The target surface that this nanobody covers is a patch of strands and loops, bordered by helices and the end of the chain. It belongs to a Roadblock/LAMTOR2 domain-containing protein from a Deltaproteobacteria bacterium. All structures and binding outcomes here come from computation, and none from measurement.

Target sequence: MTFREILERIVLQTPGALAGAVMAADGIPIDELEREEGSVDLTAVAVEFQRVLDQARKVAGALYGPSGGGLEELILITSVHQLYFRQIDDEFFVTIALKTTGSLGKARYLVRSLLQELRDAL

Starting nanobody: EVQLVESGGGQVETGGSLRLSCQASGSTFSIYIYAWFRQRPGKEREFVATIRVKKGSTTYGSSVKGRFTISRDNAKSTVYLQMNSLKPEDTAVYYCYALVRGSNSWGQGTQVTVSS

Predicted structure:
Amino acid sequence: MTFREILERIVLQTPGALAGAVMAADGIPIDELEREEGSVDLTAVAVEFQRVLDQARKVAGALYGPSGGGLEELILITSVHQLYFRQIDDEFFVTIALKTTGSLGKARYLVRSLLQELRDAL
Amino acid sequence: EVQLVESGGGQVETGGSLRLSCQASGSTFSIYIYAWFRQRPGKEREFVATIRVKKGSTTYGSSVKGRFTISRDNAKSTVYLQMNSLKPEDTAVYYCYALVRGSNSWGQGTQVTVSS
């Protein structure tokens, strides 16, 4: 499967999902999908979100050392949106944006079930 | 280890074109993403374009889409940025970037100046 096909499956099958993106290190956008144009632009916030992820990775490293505790997932919930992050491998991650009423659990389930397909598309 | 050297910068009039080159050396077979970034005067570094080595797919920043083209020559380990329809707002130091597993590399940068 391509990144586009995987993102379509996740975003269109998740109630309340607004957008999804695959990113590489340093906020490099690889592919993205918005359910409705202008709803959430994940590439516009990629650099700031990458800074949050980098700090989370430093916390994991401080707790578990260099051989353990890599960051796998992060959930950011605000009064406007929910953001779900999942590490695909060391250099790539996927992000899903949802309405506050969106099914975060469904998004997480679909991303985890398609994780190998995401890795194969790299 | 990968080393990157940019070339092709210079001065050009509005509406003109330039082609930037980036020569990679070292463990170049391990690179799986090349990218171009730029830093405009007084601004933070921003994304310009990327190309995936394996798939050949490209992605562009919104301000350059349709005007700039990233490409590469595998045999020469060289990445290009063709810049057309240049505007004064494109004046910046342009940096080549390479992503390998577990690390990244940046070039020293090349100046592009677009005059009115």

Residues are numbered sequentially along each chain, not by an antibody scheme. Substitutions are always in the binder, and each mutant is built from and compared with the reference, the best design so far.

## Lys55Arg

Lys55, in CDR2, only grazes the target's Ala121 and Leu122. Is the Lys55Arg mutant predicted to bind better?

Yes, and it becomes the reference. Arg55 rests against the target's Ala121 and hydrogen-bonds to the backbone of Asp120 and Ala121. Its broad guanidinium group probably reaches several carbonyl oxygens more easily than lysine's single amine.

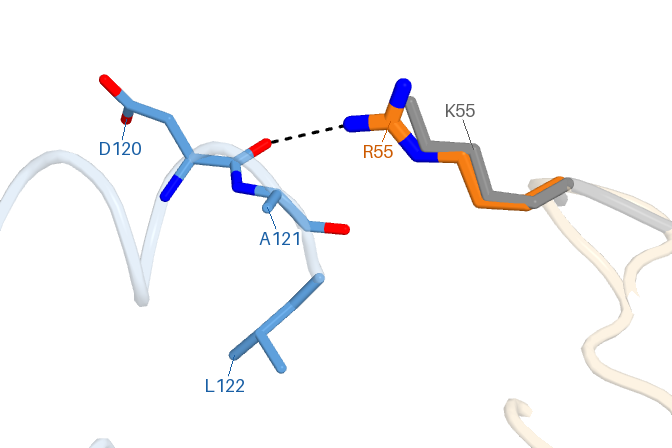
Lys55Arg beside the target's Asp120, Ala121 and Leu122, with the old side chain gray, the new one orange and the target blue. Each close-up shows one of several predicted models, with close polar atoms joined by dashes; the discussion ignores those that don't recur across predictions.

## Arg55Leu and Leu99Tyr

Arg55 holds the target's Asp120 and Ala121, while Leu99 in CDR3 brushes its Ala24, Ala25 and Glu91. How does binding respond to Arg55Leu with Leu99Tyr?

Predicted binding is severely impaired, and no reliable complex emerges. Leucine cannot make arginine's side-chain hydrogen bonds, and tyrosine may be too bulky, but their effects cannot be separated.

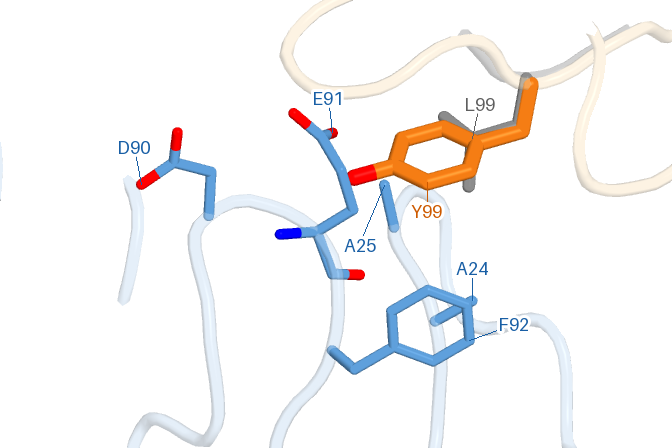
Leu99Tyr, overlaid on the earlier pose, near the target's Ala24, Ala25 and Glu91.

## Leu99Phe and Arg101Ser

Leu99 makes only glancing contacts, and Arg101, also in CDR3, forms a salt bridge with the target's Asp89. Is Leu99Phe with Arg101Ser deleterious?

Yes, it is predicted to be highly so, and the binder's placement becomes uncertain. Losing a positive charge beside an acidic loop is a plausible cause, though the larger residue at 99 may contribute.

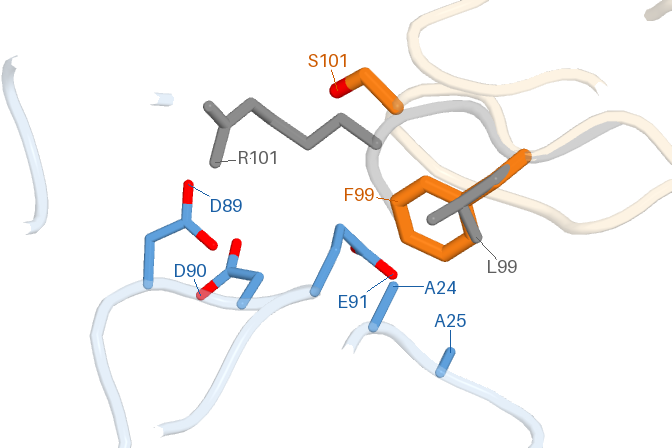
Leu99Phe and Arg101Ser, overlaid on the earlier pose, near the target's Ala25, Asp89 and Glu91.

## Arg52Lys and Arg101Gln

Arg52, in CDR2, touches the target's Phe3 and Leu122 and hydrogen-bonds to the backbone of Ala121 and Leu122. Arg101 pairs with the target's Asp89. Should Arg52Lys with Arg101Gln be a worry?

Yes, binding is predicted to worsen sharply, again without a trustworthy pose. Both mutants that neutralize position 101 fare badly, suggesting that its charge matters, although each carries a second substitution.

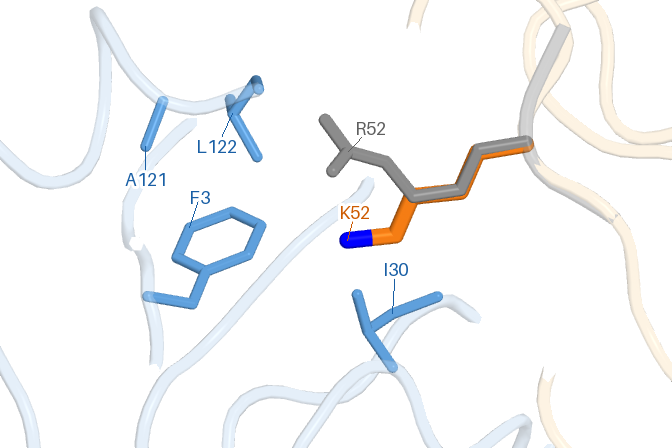
Arg52Lys, overlaid on the earlier pose, near the target's Phe3, Ile30, Ala121 and Leu122.

## Tyr32Lys and Asn104His

Tyr32, in CDR1, lies against the target's Glu91 and Phe92, and Asn104, in CDR3, hydrogen-bonds to its Asp26. How would affinity compare with Tyr32Lys and Asn104His?

Predicted affinity is higher, and both are carried forward. Lys32 forms salt bridges with the target's Asp89 and Glu91, while His104 keeps the bond to Asp26. Charge complementarity is a likely reason, though neither substitution is tested alone.

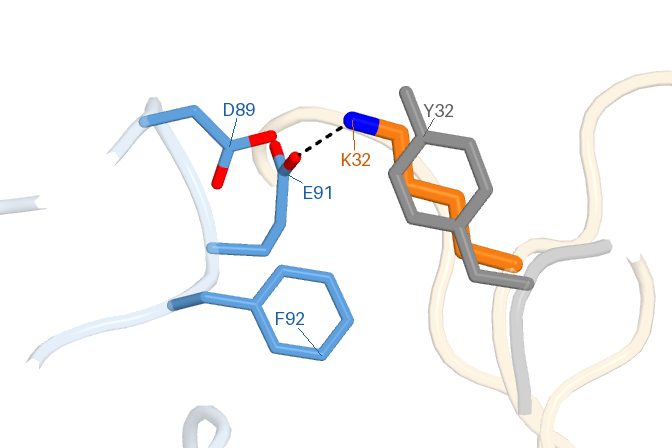
Tyr32Lys beside the target's Asp89, Glu91 and Phe92.

## Ile33Ala and Arg55Lys

Ile33, in CDR1, contacts the target's Phe92, and Arg55 bonds to the backbone at the target's C-terminus. Is the binder weaker or stronger with Ile33Ala and Arg55Lys?

Much weaker, by prediction. Ala33 has no stable contact, and Lys55 merely skims the target's Ala121. The reversion undoes an earlier gain, and lost hydrophobic packing at 33 probably adds to the cost.

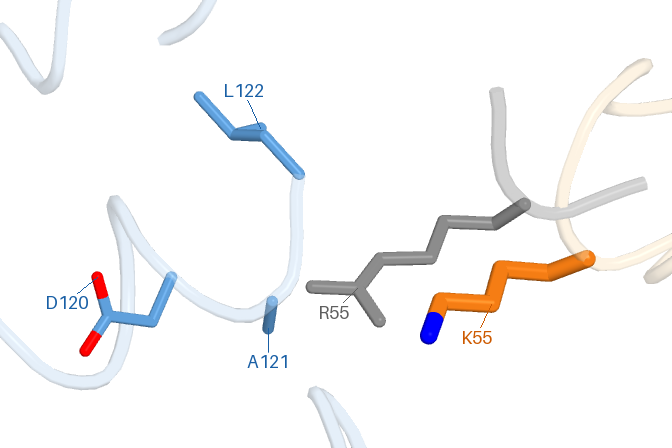
Arg55Lys beside the target's Asp120, Ala121 and Leu122.

## Arg52Leu and Thr59Asn

Arg52 touches the target's Phe3 and bonds to its Ala121 backbone. Thr59, in CDR2, lies on the target's Pro29 and Ile30, bonding to the latter's backbone. Is Arg52Leu with Thr59Asn predicted to be the better binder?

Yes, and this is the new reference. Leu52 nestles among the target's Phe3, Ile30 and Phe92, while Asn59 hydrogen-bonds to the Pro29 backbone and Glu32. Leucine seems suited to this hydrophobic cluster and asparagine to its polar edge, so either or both may help.

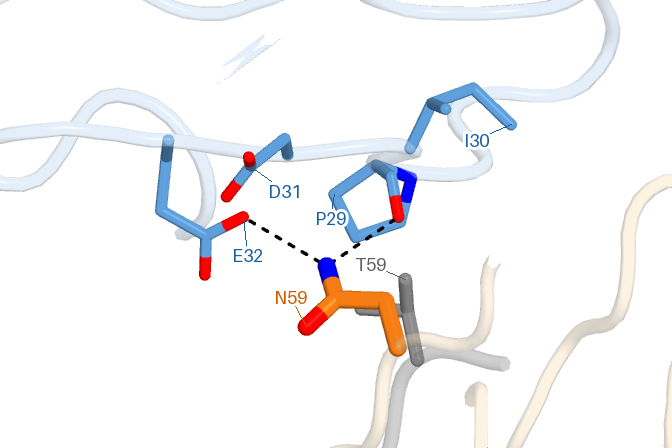
Thr59Asn beside the target's Pro29, Ile30 and Glu32.

## Arg55Tyr and Asn59Thr

Arg55 engages the target's Asp120 and Ala121, and Asn59 its Pro29, Ile30 and Glu32. What happens to binding with Arg55Tyr and Asn59Thr?

Predicted binding is greatly impaired. Tyr55 keeps arginine's contacts but lacks its charge, and Thr59 bonds to the target's Ile30 backbone but misses Glu32. These differences may matter, but the contacts do not fully explain so large a drop.

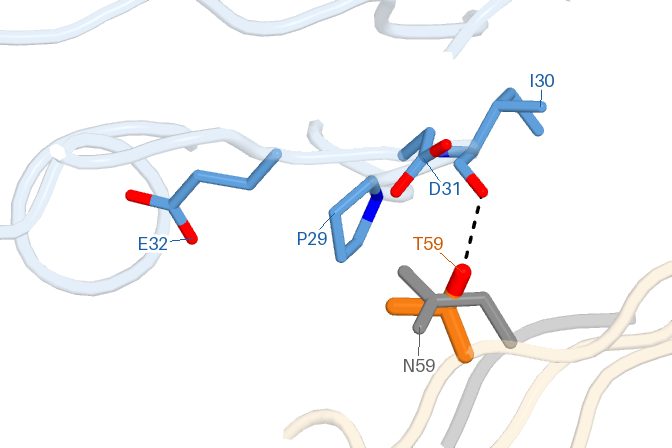
Asn59Thr beside the target's Pro29, Ile30 and Glu32.

## Val100Ile

Val100, in CDR3, scarcely reaches the target's Glu91. Is Val100Ile deleterious?

No, it is predicted to be about neutral, and the reference keeps valine. Ile100 is just as peripheral, so its extra carbon probably finds nothing to pack against.

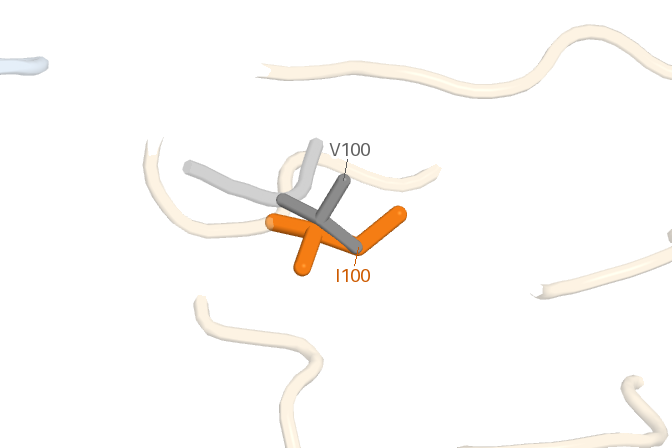
Val100Ile, with no target residue close enough to be drawn.

## Thr50Gly

Thr50, in CDR2, sits against the target's Ile28. Is Thr50Gly cause for concern?

Yes, binding is predicted to worsen. Gly50 makes no lasting contact, and the binder's Leu52 loses touch with the target's Ile30. Removing the side chain probably leaves a gap in the hydrophobic packing.

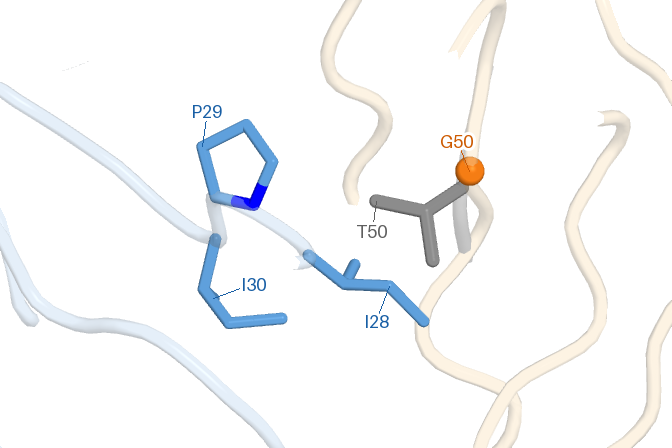
Thr50Gly beside the target's Ile28, Pro29 and Ile30.

## Tyr97Asp

Tyr97, in CDR3, hydrogen-bonds to the target's Asp26 and presses against Asp26 and Ile28. How would the affinity of a Tyr97Asp mutant compare?

It is predicted to be far lower than the reference's. Asp97 gives up those contacts and puts a negative charge near the target's Asp26, so repulsion probably compounds the loss of the ring.

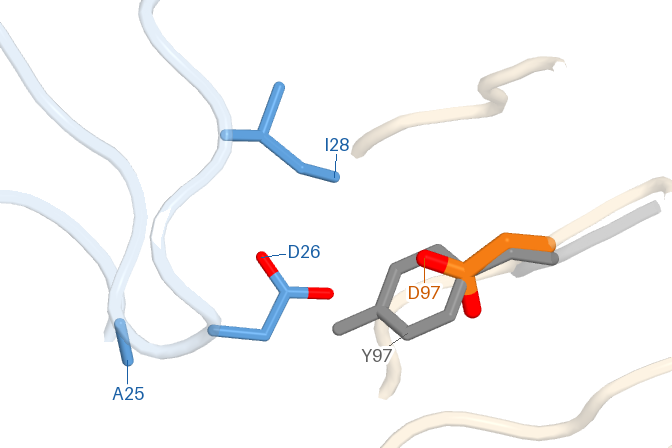
Tyr97Asp beside the target's Ala25, Asp26 and Ile28.

## Thr50Val and Thr58Met

Thr50 meets the target's Ile28, while Thr58, also in CDR2, hardly touches its Ile30. Weaker or stronger: the binder with Thr50Val and Thr58Met?

Stronger, by prediction, and both join the reference. Val50 contacts the target's Ile28 and Ile30, the binder's Ile33 now reaches Ile28 too, and Met58 stays marginal. Swapping threonine's hydroxyl for a methyl plausibly suits the two isoleucines, though Met58 may contribute.

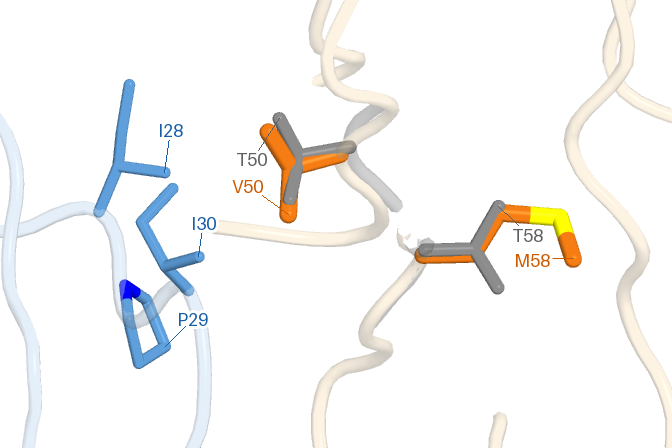
Thr50Val and Thr58Met near the target's Ile28, Pro29 and Ile30.

## Tyr97Arg and Gly102Tyr

Tyr97 spans the target's Asp26 and Ile28, and the backbone of Gly102, in CDR3, hydrogen-bonds to the target's Glu91. Is Tyr97Arg with Gly102Tyr predicted to bind better?

No, it is predicted to be worse. Arg97 forms a salt bridge with the target's Asp26 but leaves Ile28, while Tyr102 keeps the backbone bond. The charge pair may not repay the lost packing, or the loop may prefer glycine.

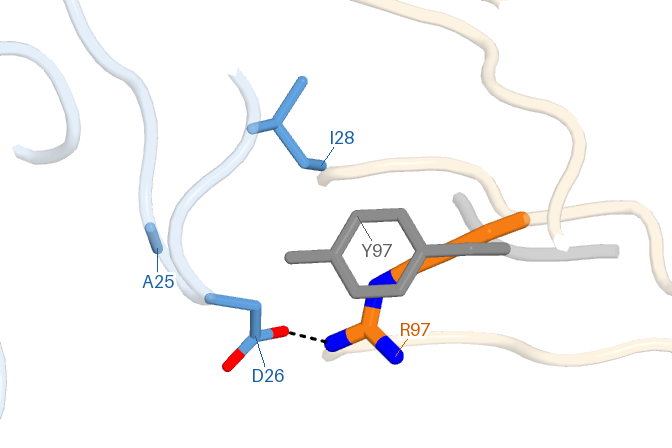
Tyr97Arg beside the target's Ala25, Asp26 and Ile28.

## Lys54Ser and Tyr97Arg

Lys54, in CDR2, leans on the target's Leu122, and Tyr97 on its Asp26 and Ile28. How does binding fare with Lys54Ser and Tyr97Arg?

Predicted binding is badly impaired. Ser54 bonds to the target's Leu122 backbone and Arg97 again pairs with Asp26, but the binder's Val50 and Leu52 both lose the target's Ile30. Looser hydrophobic packing may be responsible, and either substitution could cause it.

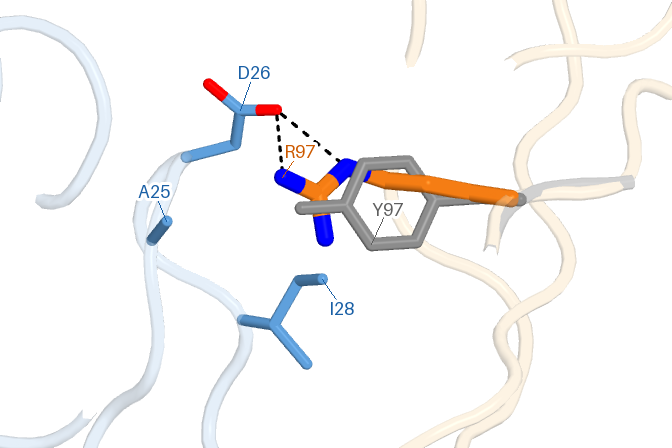
Tyr97Arg near the target's Ala25, Asp26 and Ile28.

## Leu52Tyr and Leu99Lys

Leu52 contacts the target's Phe3, Ile30 and Leu122, and Leu99 its Glu91. Is Leu52Tyr with Leu99Lys deleterious?

Yes, predicted binding declines. Tyr52 keeps leucine's partners and adds the target's Phe92, while Lys99 touches Glu91 without a salt bridge. The binder's Lys32, Ile33 and Asn59 each lose a packing contact, hinting that the new side chains disturb the surrounding fit.

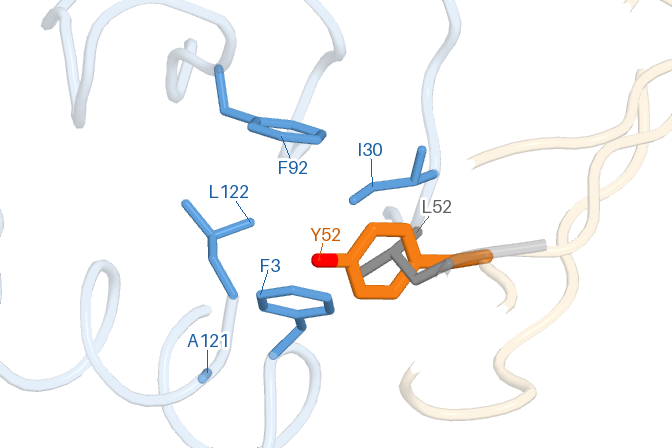
Leu52Tyr among the target's Phe3, Ile30, Phe92 and Leu122.

## Asn59Tyr

Asn59 hydrogen-bonds to the target's Pro29 backbone and Glu32, and touches Ile30. Should we worry about Asn59Tyr?

Yes, binding is expected to worsen. Tyr59 lies across the target's Pro29, Ile30 and Asp31 but makes neither hydrogen bond. Those bonds appear more valuable here than extra packing.

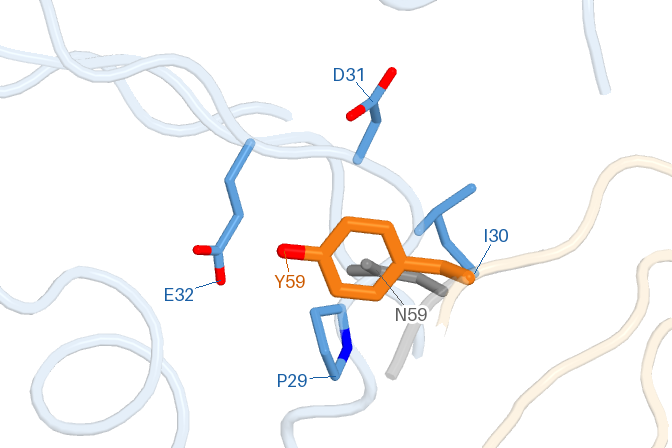
Asn59Tyr beside the target's Pro29, Ile30, Asp31 and Glu32.

## Leu99Phe and Val100Pro

Leu99 rests on the target's Glu91, which Val100 only brushes. How would affinity compare with Leu99Phe and Val100Pro?

Predicted affinity is lower than the reference's. Phe99 adds contacts with the target's Ala24 and Ala25, and Pro100 stays peripheral, but the binder's Arg101 loses its salt bridge to the target's Asp90 and its packing on Glu91. Either the ring or the rigid proline may shift CDR3.

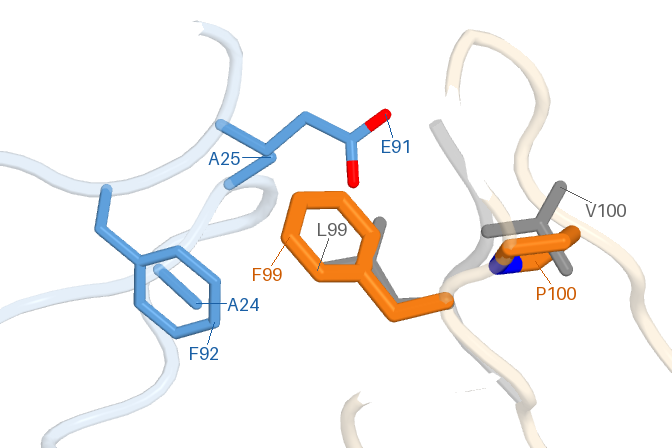
Leu99Phe and Val100Pro near the target's Ala24, Ala25, Glu91 and Phe92.

## What the target wants

The best design carries Tyr32Lys, Thr50Val, Arg52Leu, Lys55Arg, Thr58Met, Thr59Asn and Asn104His. It has a confidently modelled interface and is predicted to bind far better than the starting nanobody.

Final sequence: EVQLVESGGGQVETGGSLRLSCQASGSTFSIKIYAWFRQRPGKEREFVAVILVKRGSMNYGSSVKGRFTISRDNAKSTVYLQMNSLKPEDTAVYYCYALVRGSHSWGQGTQVTVSS

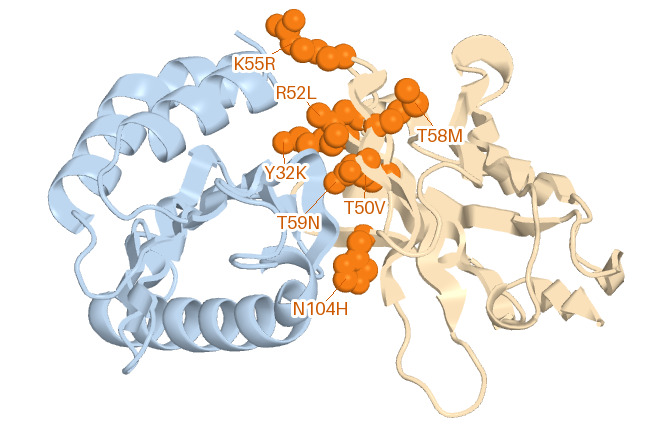
The final complex, with the target pale blue, the binder pale orange and the substituted side chains as orange spheres.

The predictions favor hydrophobic side chains over the target's Phe3, Ile28, Pro29, Ile30 and Phe92, supplied by the binder's Ile33, Val50 and Leu52 and its framework Phe37 and Phe47. They also favor positive charge at binder positions 32 and 101, facing the target's acidic loop from Asp89 to Glu91.

Hydrogen bonds complete the interface: the binder's Arg55 to the target's C-terminal backbone, Asn59 to the Pro29 backbone and Glu32, and Tyr97 and His104 to Asp26. Single substitutions directly support the choices at 55, 59 and 97, whereas much of the other evidence comes from pairs.

The predictions argue against an acid at binder position 97, glycine at 50 and tyrosine at 59. Less certainly, they discourage shrinking 33, neutralizing 101, and placing arginine at 97 or aromatic rings at 52 and 99.